A minibinder against a surface of aromatic rings and positive charges

A surface that mixes aromatic rings with lysines and arginines poses two problems at once: a partner must cover the rings while leaving the charges paired or in water. Such a site lay on the target, the NACHT C-terminal Cysteine and Histidine-containing domain-containing protein from Picosynechococcus sp. PCC 7003. All structures and binding changes described here were computed from modelled interfaces, not measured.

The target sequence was: MQTDTISQTLPARRRTAKRISERSLQPKSSREQALASQSLLKKLNKETNLDQRTRLVARLSAYVPDHPEIIPNLLTALRQARRKSTLKLAVDTLGQLIDLEQLPLVLPQVKHIYQTVTPNSPNRRYCYKLLWDWSKTLPYEAFQQAWSSC

The starting design, a 76-residue minibinder, was: QEEEEEEEEDEILGDSEEDIEEFIDEFAEEMADYIIENNISPEEFEKDMEPIYSMMDSLKDRFKDRLYKKLYKRLQ

Predicted structure:
């Protein structure tokens, strides 16, 4: 007698349903995805500018969302970026990219950034925006549990 | 080679009081938009805000004041 997870009748994501549908990306062919991601990775390998690296990994996330370079570079931008566009892009991309499975791995790193940047810095303020994005898109109880445990 | 157009004002953010006030106003506006668009109740909203309020420390009262002013303005 296993409790089935599909017996929960309450919708978990009522807050953002319209926005999620507006953000859906059409799948591209396997060949197109491979070529685009290879081009982005070649550029990323050579790029040293934080703002440009952030743009590159944000674009990469549309093709290879689980690529291991994406989250660390977005967190570096959250910690160190000075430009509004870069901070906004990092926050928006992280807010969109991280699901319930990844949240316990990423949220402690955001908390660490919040604790270590200067109190009046824009980097700290944009941590608030990221938490807000996740609170809008993820089940509240799972978000609260992840927050309490770090 | 594609040349991307950057936003006309790609602002460098600072830590002055003016920068903080601008952020509070922008964030409160964004949040008020979301609350009204989705008909979020005050009880649900305060519950959702707990983690964010706990991070805000000394900015919490300023932010809440700004947010509620924006909500009142939009409701009447």
């Amino acid at each position: 007698m296993q409790t089935d997870t599909i017996s929960q009748t309450l919708p978990a994501r009522r807050r953002t349903a319209k926005r999620i549908s507006e953000r859906s990306l059409q799948p591209k062919s396997s060949r197109e995805q491979a070529l685009a991601s290879q081009s982005l990775l070649k550029k990323l390998n050579k790029e040293t500018n934080l703002d440009q690296r952030t743009r590159l990994v944000a674009r990469l996330s549309a093709y290879v969302p689980d690529h291991p370079e994406i989250i660390p570079n977005l967190l570096t931008a959250l910690r160190q970026a000075r430009r509004k566009s870069t901070l906004k892009l990092a926050v928006d991309t992280l807010g969109q990219l991280i699901d319930l499975e990844q949240l316990p791995l990423v949220l402690p790193q955001v908390k660490h950034i919040y604790q270590t940047v200067t109190p009046n810095s824009p980097n700290r303020r944009y941590c608030y925006k990221l938490l807000w994005d996740w609170s809008k898109t993820l089940p509240y109880e799972a978000f609260q549990q992840a927050w309490s445990s770090c | 080679q594609e040349e991307e157009e950057e936003e006309e004002e790609d602002e460098i953010l600072g830590d002055s009081e003016e920068d903080i006030e601008e952020f509070i106003d922008e964030f409160a506006e964004e949040m008020a938009d979301y609350i009204i668009e989705n008909n979020i109740s005050p009880e649900e909203f305060e519950k959702d805000m707990e983690p964010i309020y706990s991070m805000m420390d000394s900015l919490k009262d300023r932010f809440k004041d700004r947010l509620y002013k924006k909500l009142y303005k939009r409701l009447q």

In the starting model, binder residues 10 to 15 formed a loop running past target Arg82 to Lys84. The binder's second helix laid Phe23, Phe27 and Tyr34 along target Arg125 to Lys136, while its third brought Met49 and Ile52 to target Trp132 and set Met55 among target Tyr114, Tyr128, Leu131 and Trp147.

Engineered into the starting design, Asp48 to Ser and Pro51 to Glu roughly preserved predicted binding. Ser48 settled against target Tyr140, which the aspartate had only grazed, but Glu51 gave up the proline's close fit with target Gln144 and Trp147. Gain and loss may have cancelled, and neither mutation was kept.

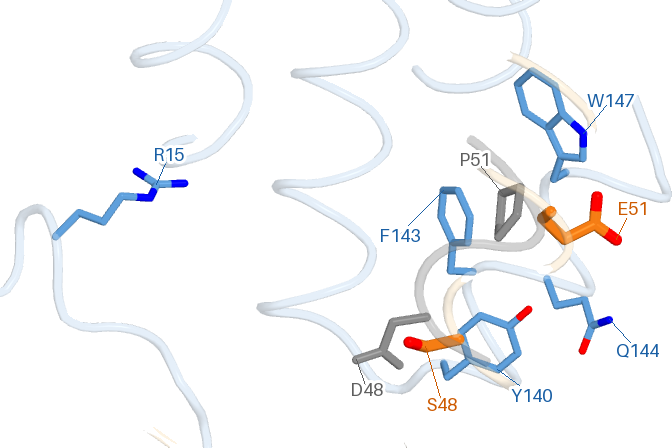
Asp48 to Ser and Pro51 to Glu near target Tyr140, Gln144 and Trp147, with old side chains gray, new ones orange and target residues blue. These views use one predicted model apiece and draw its polar contacts as dashes; the text follows the consensus of the predictions, so the two can differ.

When introduced into the same binder, Asp15 to Asn and Met49 to Gln impaired modelled binding. Residue 15 traded contact with target Asn120 for a hydrogen bond to target Arg125, while Gln49 lost the methionine's hold on target Trp132. Uncovering that ring plausibly cost more than the new bond returned.

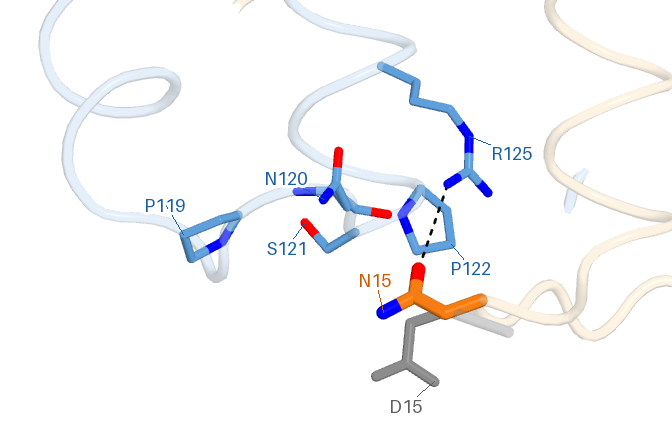
Asp15 to Asn near target Asn120 and Arg125.

Predicted binding under Asp19 to Phe and Asp57 to Thr was impaired. Residue 19 merely brushed target Arg125 in either form, so the added ring found little to do. Thr57 could not maintain the aspartate's salt bridge to target Arg124, the likelier source of the loss.

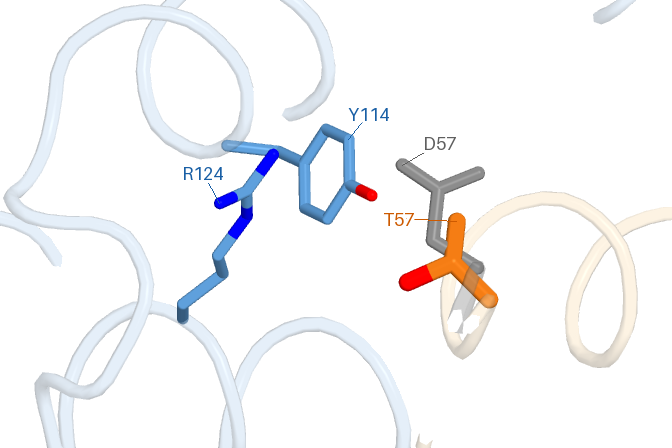
Asp57 to Thr near target Tyr114 and Arg124.

Asp15 to Leu with Met56 to Ile greatly weakened computed binding. The original residues had rested against target Asn120 and Tyr128, respectively. This candidate could not be placed reliably on the target, so no new contacts were available to explain the result.

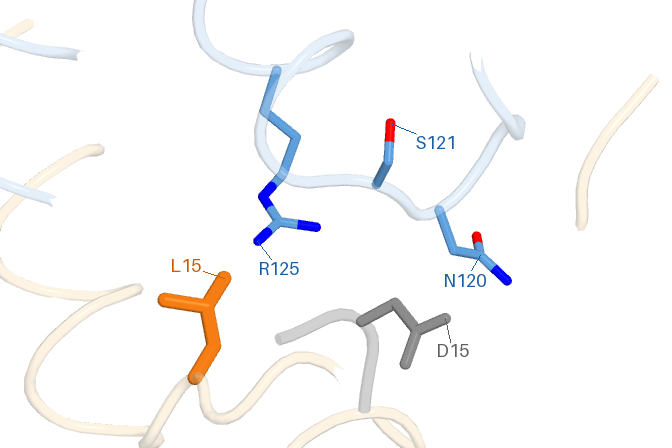
Asp15 to Leu, laid onto the earlier design's pose, near target Asn120, Ser121 and Arg125.

The next candidate carried Glu11 to Arg and Asp48 to Gln, which improved predicted binding. Residue 11 retained its backbone hydrogen bond to target Lys84. Where Asp48 had hardly reached the target, Gln48 lay against target Trp132 and hydrogen-bonded to both the side chain and backbone of target Ser135. The longer, neutral side chain probably helped, though it was not tested alone. Both mutations entered the best design so far.

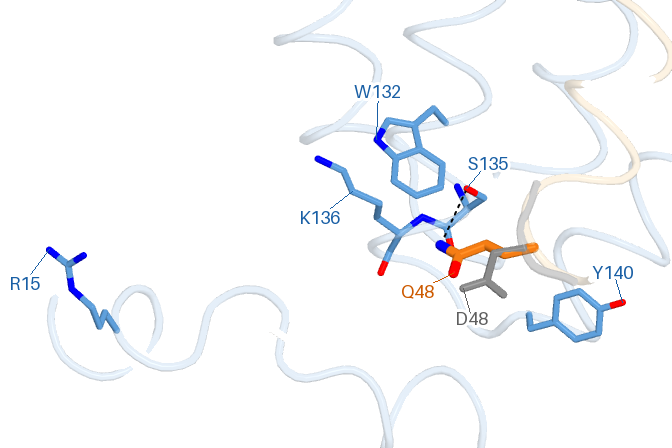
Asp48 to Gln near target Trp132, Ser135 and Tyr140.

Predicted affinity after Phe23 to Leu and Phe27 to Leu stood far below that of the best design so far. Residue 23 lost target Lys129, residue 27 lost target Tyr128, and contacts elsewhere also lapsed. Leucine is hydrophobic too, but apparently could not replace broad, flat rings lying across tyrosines and the carbon stems of basic side chains.

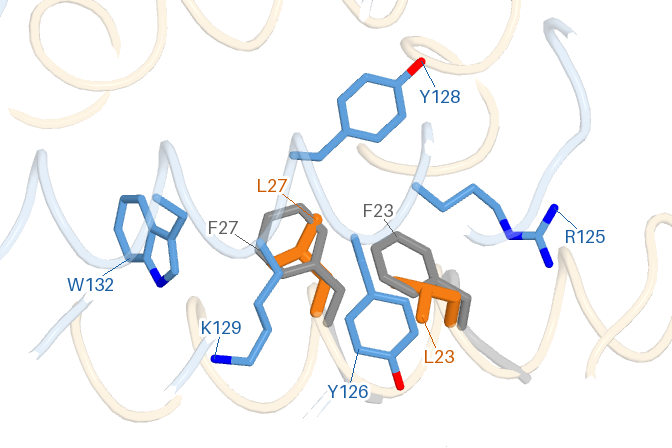
Phe23 to Leu and Phe27 to Leu near target Tyr126, Tyr128, Lys129 and Trp132.

Built into the best design so far, Gln48 to Asn and Leu59 to Gly sharply loosened modelled binding. Asparagine, one methylene shorter, lost target Trp132 and Ser135. Leu59 had only skimmed target Tyr128, but a flexible glycine there may have destabilized the binder's fourth helix, so either mutation could have been responsible.

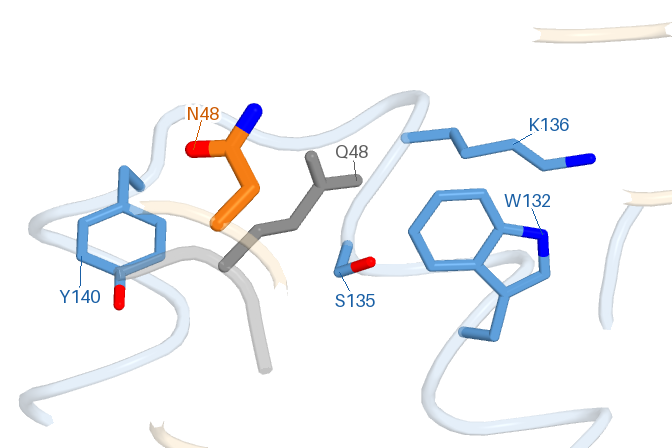
Gln48 to Asn near target Trp132, Ser135 and Tyr140.

When introduced together, Glu7 to Lys and Gln48 to Leu had little effect on predicted binding and were not retained. Residue 7 made no lasting contact in either form. Leu48 lacked the amide but still touched target Trp132 and hydrogen-bonded through its backbone to target Ser135, suggesting that reaching the tryptophan mattered more than side-chain polarity.

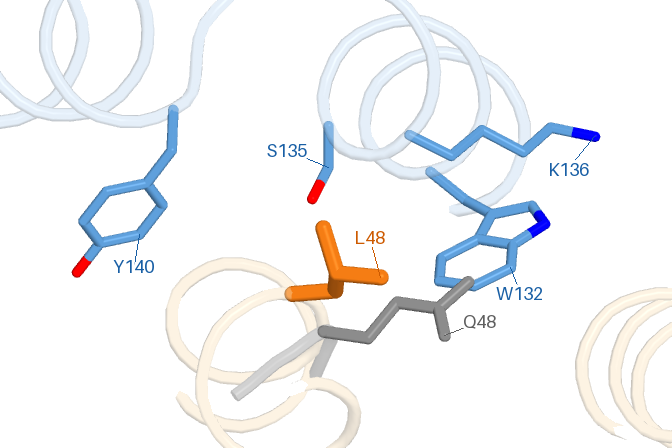
Gln48 to Leu near target Trp132 and Ser135.

Computed binding under Phe23 to Ile and Tyr34 to Ala was severely impaired. Phe23 had covered target Arg125, Tyr126 and Lys129, and Tyr34 had covered target Trp132 and Lys136. No dependable arrangement of the complex emerged, perhaps because the second helix had lost two widely spaced aromatic supports at once.

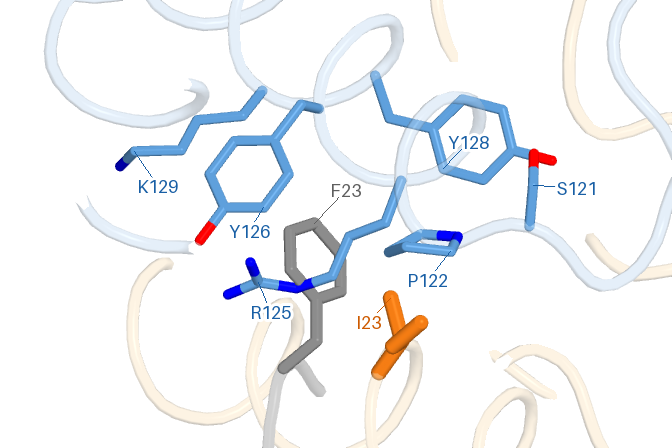
Phe23 to Ile near target Arg125, Tyr126 and Lys129.

Glu6 to Tyr with Glu7 to Gln left predicted binding essentially unchanged. Both positions lay in the binder's first helix and made no stable contact with the target before or after. The pair was set aside.

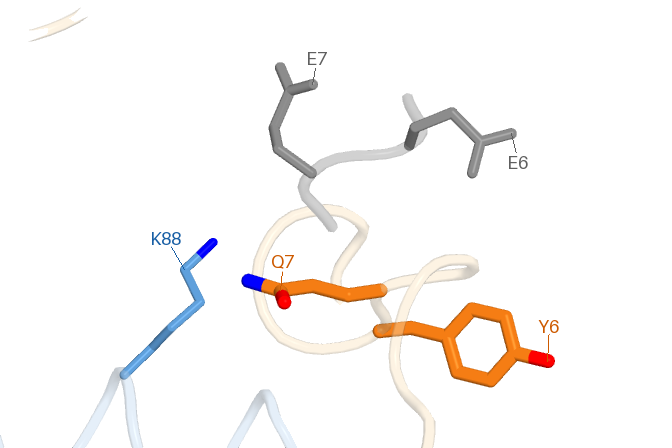
Glu6 to Tyr and Glu7 to Gln, with the old binder laid onto the new pose and target Lys88 drawn.

Another candidate combined Pro51 to Ile and Phe63 to Leu, which improved modelled binding. Ile51 kept the proline's contacts with target Gln144 and Trp147, though not Phe143, and binder Gln48 newly engaged target Tyr140. Residue 63 stayed off the interface. Replacing proline restores a backbone hydrogen-bond donor and may have steadied the third helix, but the contacts did not settle the cause. Both mutations were carried forward.

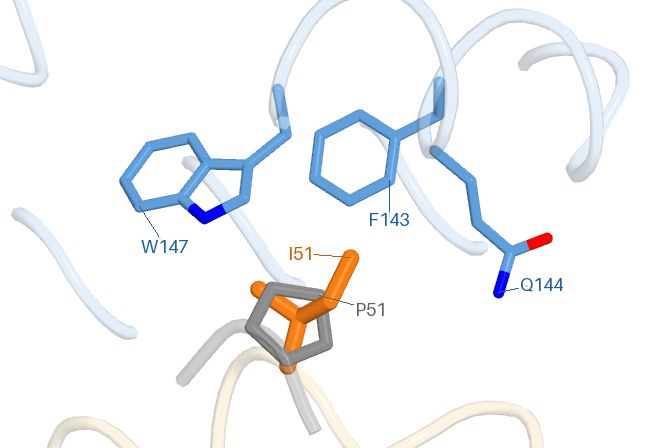
Pro51 to Ile near target Phe143, Gln144 and Trp147.

Expected affinity after Ile12 to Glu and Glu22 to Asp stood about level with that of the best design so far. Glu12 kept target Arg82 but lost Arg83, and the shorter Asp22 dropped a salt bridge to target Lys84. These contacts seemed dispensable, and neither mutation was adopted.

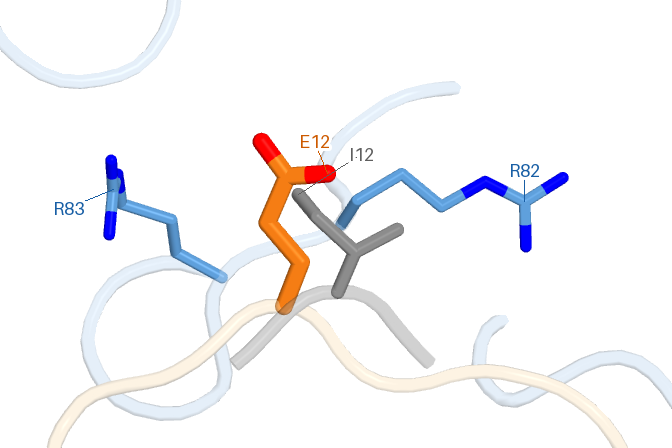
Ile12 to Glu near target Arg82 and Arg83.

Engineered into the best design so far, Glu30 to Asp and Met55 to Ala roughly preserved predicted binding. Asp30 kept the salt bridge to target Lys129, added one to Lys136 and hydrogen-bonded to Trp132, though it lay near the like charge of target Asp133. Ala55 lost target Leu131 and a backbone hydrogen bond to Tyr114. The effects may have offset each other, and the pair was not kept.

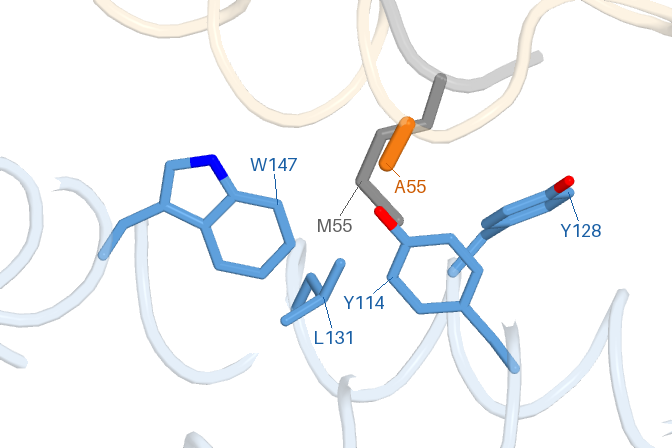
Met55 to Ala near target Tyr114, Tyr128, Leu131 and Trp147.

When paired in this binder, Ile12 to Glu and Met55 to Ala had little effect on computed binding and were also left behind. Glu12 again lost target Arg83, while Ala55 held target Tyr114 and Tyr128 but not Leu131 or Trp147. The full bulk of methionine therefore appeared unnecessary.

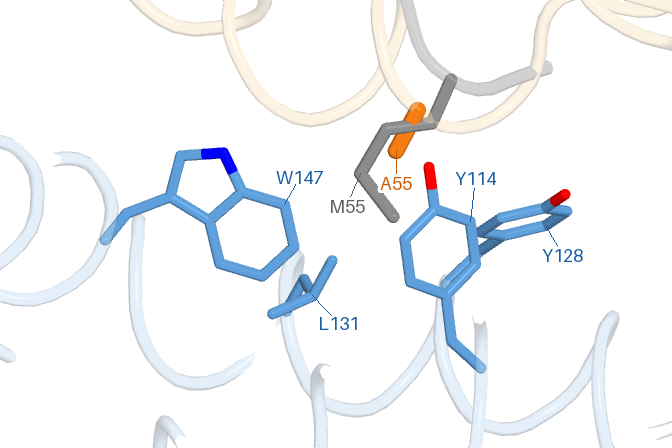
Met55 to Ala with target Tyr114, Tyr128, Leu131 and Trp147.

Predicted binding under Phe23 to Tyr and Phe27 to Pro was greatly impaired. Tyr23 kept the phenylalanine's neighbors, but Pro27 lost target Lys129 and Trp132, and the binder shifted, exchanging several polar contacts. Proline both removed a ring and probably distorted the second helix, so the tyrosine could not be judged separately.

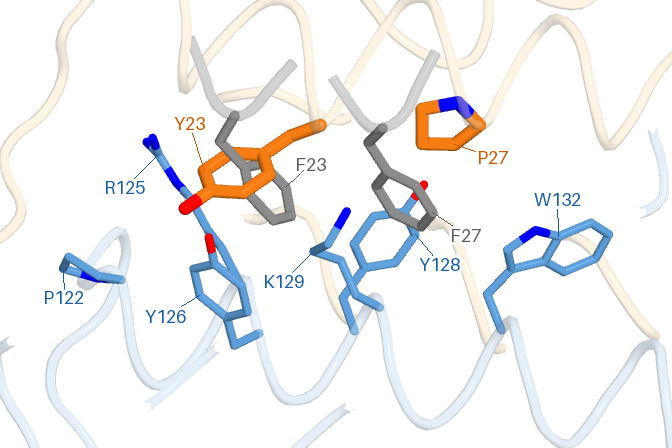
Phe23 to Tyr and Phe27 to Pro near target Arg125, Tyr128, Lys129 and Trp132.

Glu30 to Asp with Phe45 to Ile strengthened modelled binding. Asp30 hydrogen-bonded to target Trp132 and paired with Lys136 instead of Lys129, which binder Glu26 took up. Ile45 touched target Trp132 as the phenylalanine had, and binder Phe23 and Ile52 gained target Tyr128. Giving each lysine its own acid may have helped, but Asp30 had brought no net gain alongside Ala55, so the credit belonged to the pair. Both were carried forward.

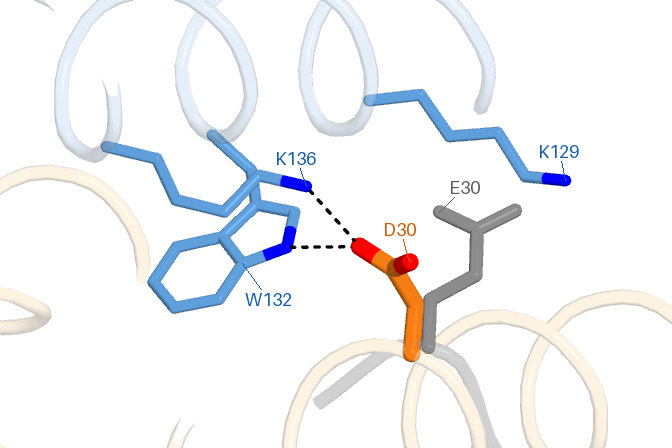
Glu30 to Asp near target Lys129, Trp132 and Lys136.

A further candidate carried Asp10 to Glu and Met55 to Glu, which worsened predicted binding. Residue 10 exchanged a salt bridge to target Arg83 and a hydrogen bond to Ser85 for a backbone bond to Arg83. Glu55 hydrogen-bonded to target Tyr114 but no longer lay against Tyr128 or Leu131. Since alanine had been tolerated, placing a charge in this nonpolar patch was a plausible penalty.

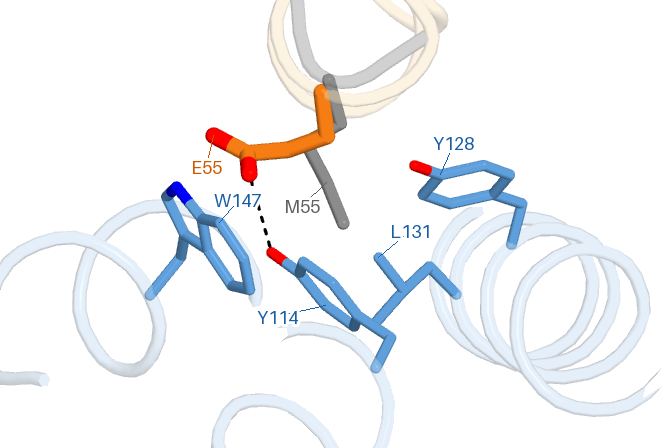
Met55 to Glu near target Tyr114, Tyr128, Leu131 and Trp147.

Computed affinity after Leu13 to Phe and Phe23 to Glu stood far below that of the best design so far. Phe13 lost the leucine's backbone bond to target Arg82 and its fit against target Lys84, Pro122 and Tyr126. Glu23 formed a salt bridge with target Arg125 but left Tyr128 and Lys129. The ion pair apparently could not repay the lost packing.

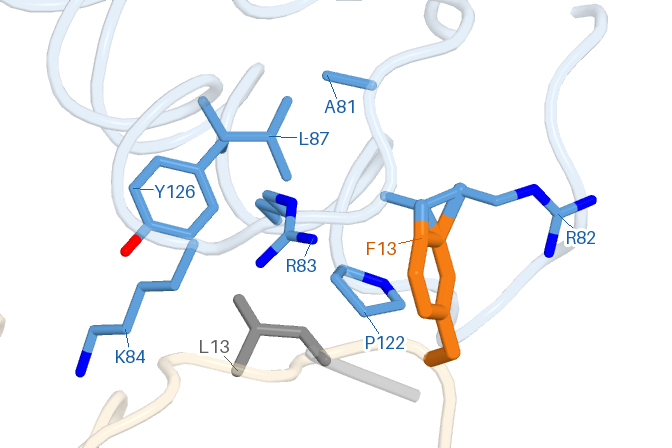
Leu13 to Phe near target Arg82, Lys84, Pro122 and Tyr126.

The best design overall thus combined Glu11 to Arg, Glu30 to Asp, Phe45 to Ile, Asp48 to Gln, Pro51 to Ile and Phe63 to Leu. It was predicted to bind far better than the starting design, with a confidently modelled interface.

Its sequence was: QEEEEEEEEDRILGDSEEDIEEFIDEFAEDMADYIIENNISPEEIEKQMEIIYSMMDSLKDRLKDRLYKKLYKRLQ

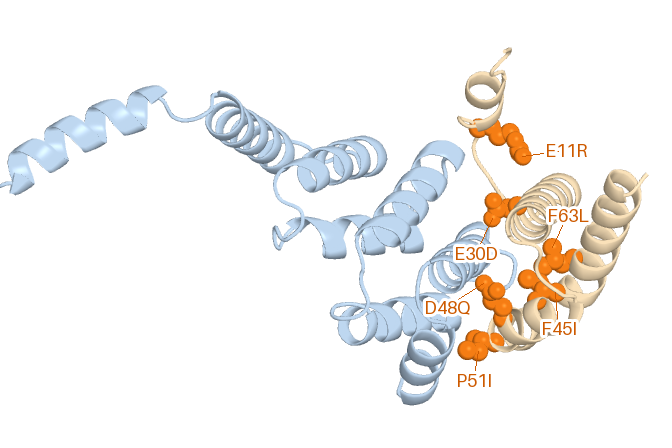
The whole final complex, with the target pale blue, the binder pale orange and side chains that differ from the start as orange spheres.

The predictions favored a binder that covered target Tyr128 and Trp132 and the neighboring basic side chains with aromatic rings at positions 23, 27 and 34, supported by nonpolar residues at 45, 49 and 52. They also favored leucine at 13, in a loop paired backbone to backbone with the target, a neutral residue at 48 able to reach target Trp132, and isoleucine at 51 against target Trp147. Position 55 accepted methionine or alanine, while acids at 10, 26 and 30 met the target's positive charges. Because mutations came in pairs, these individual preferences remained inferences. The changes to avoid were those seen in the candidates predicted to bind worse: stripping rings from the second helix, putting proline or glycine into a helix, and replacing nonpolar side chains at 23, 49 or 55 with strongly polar ones.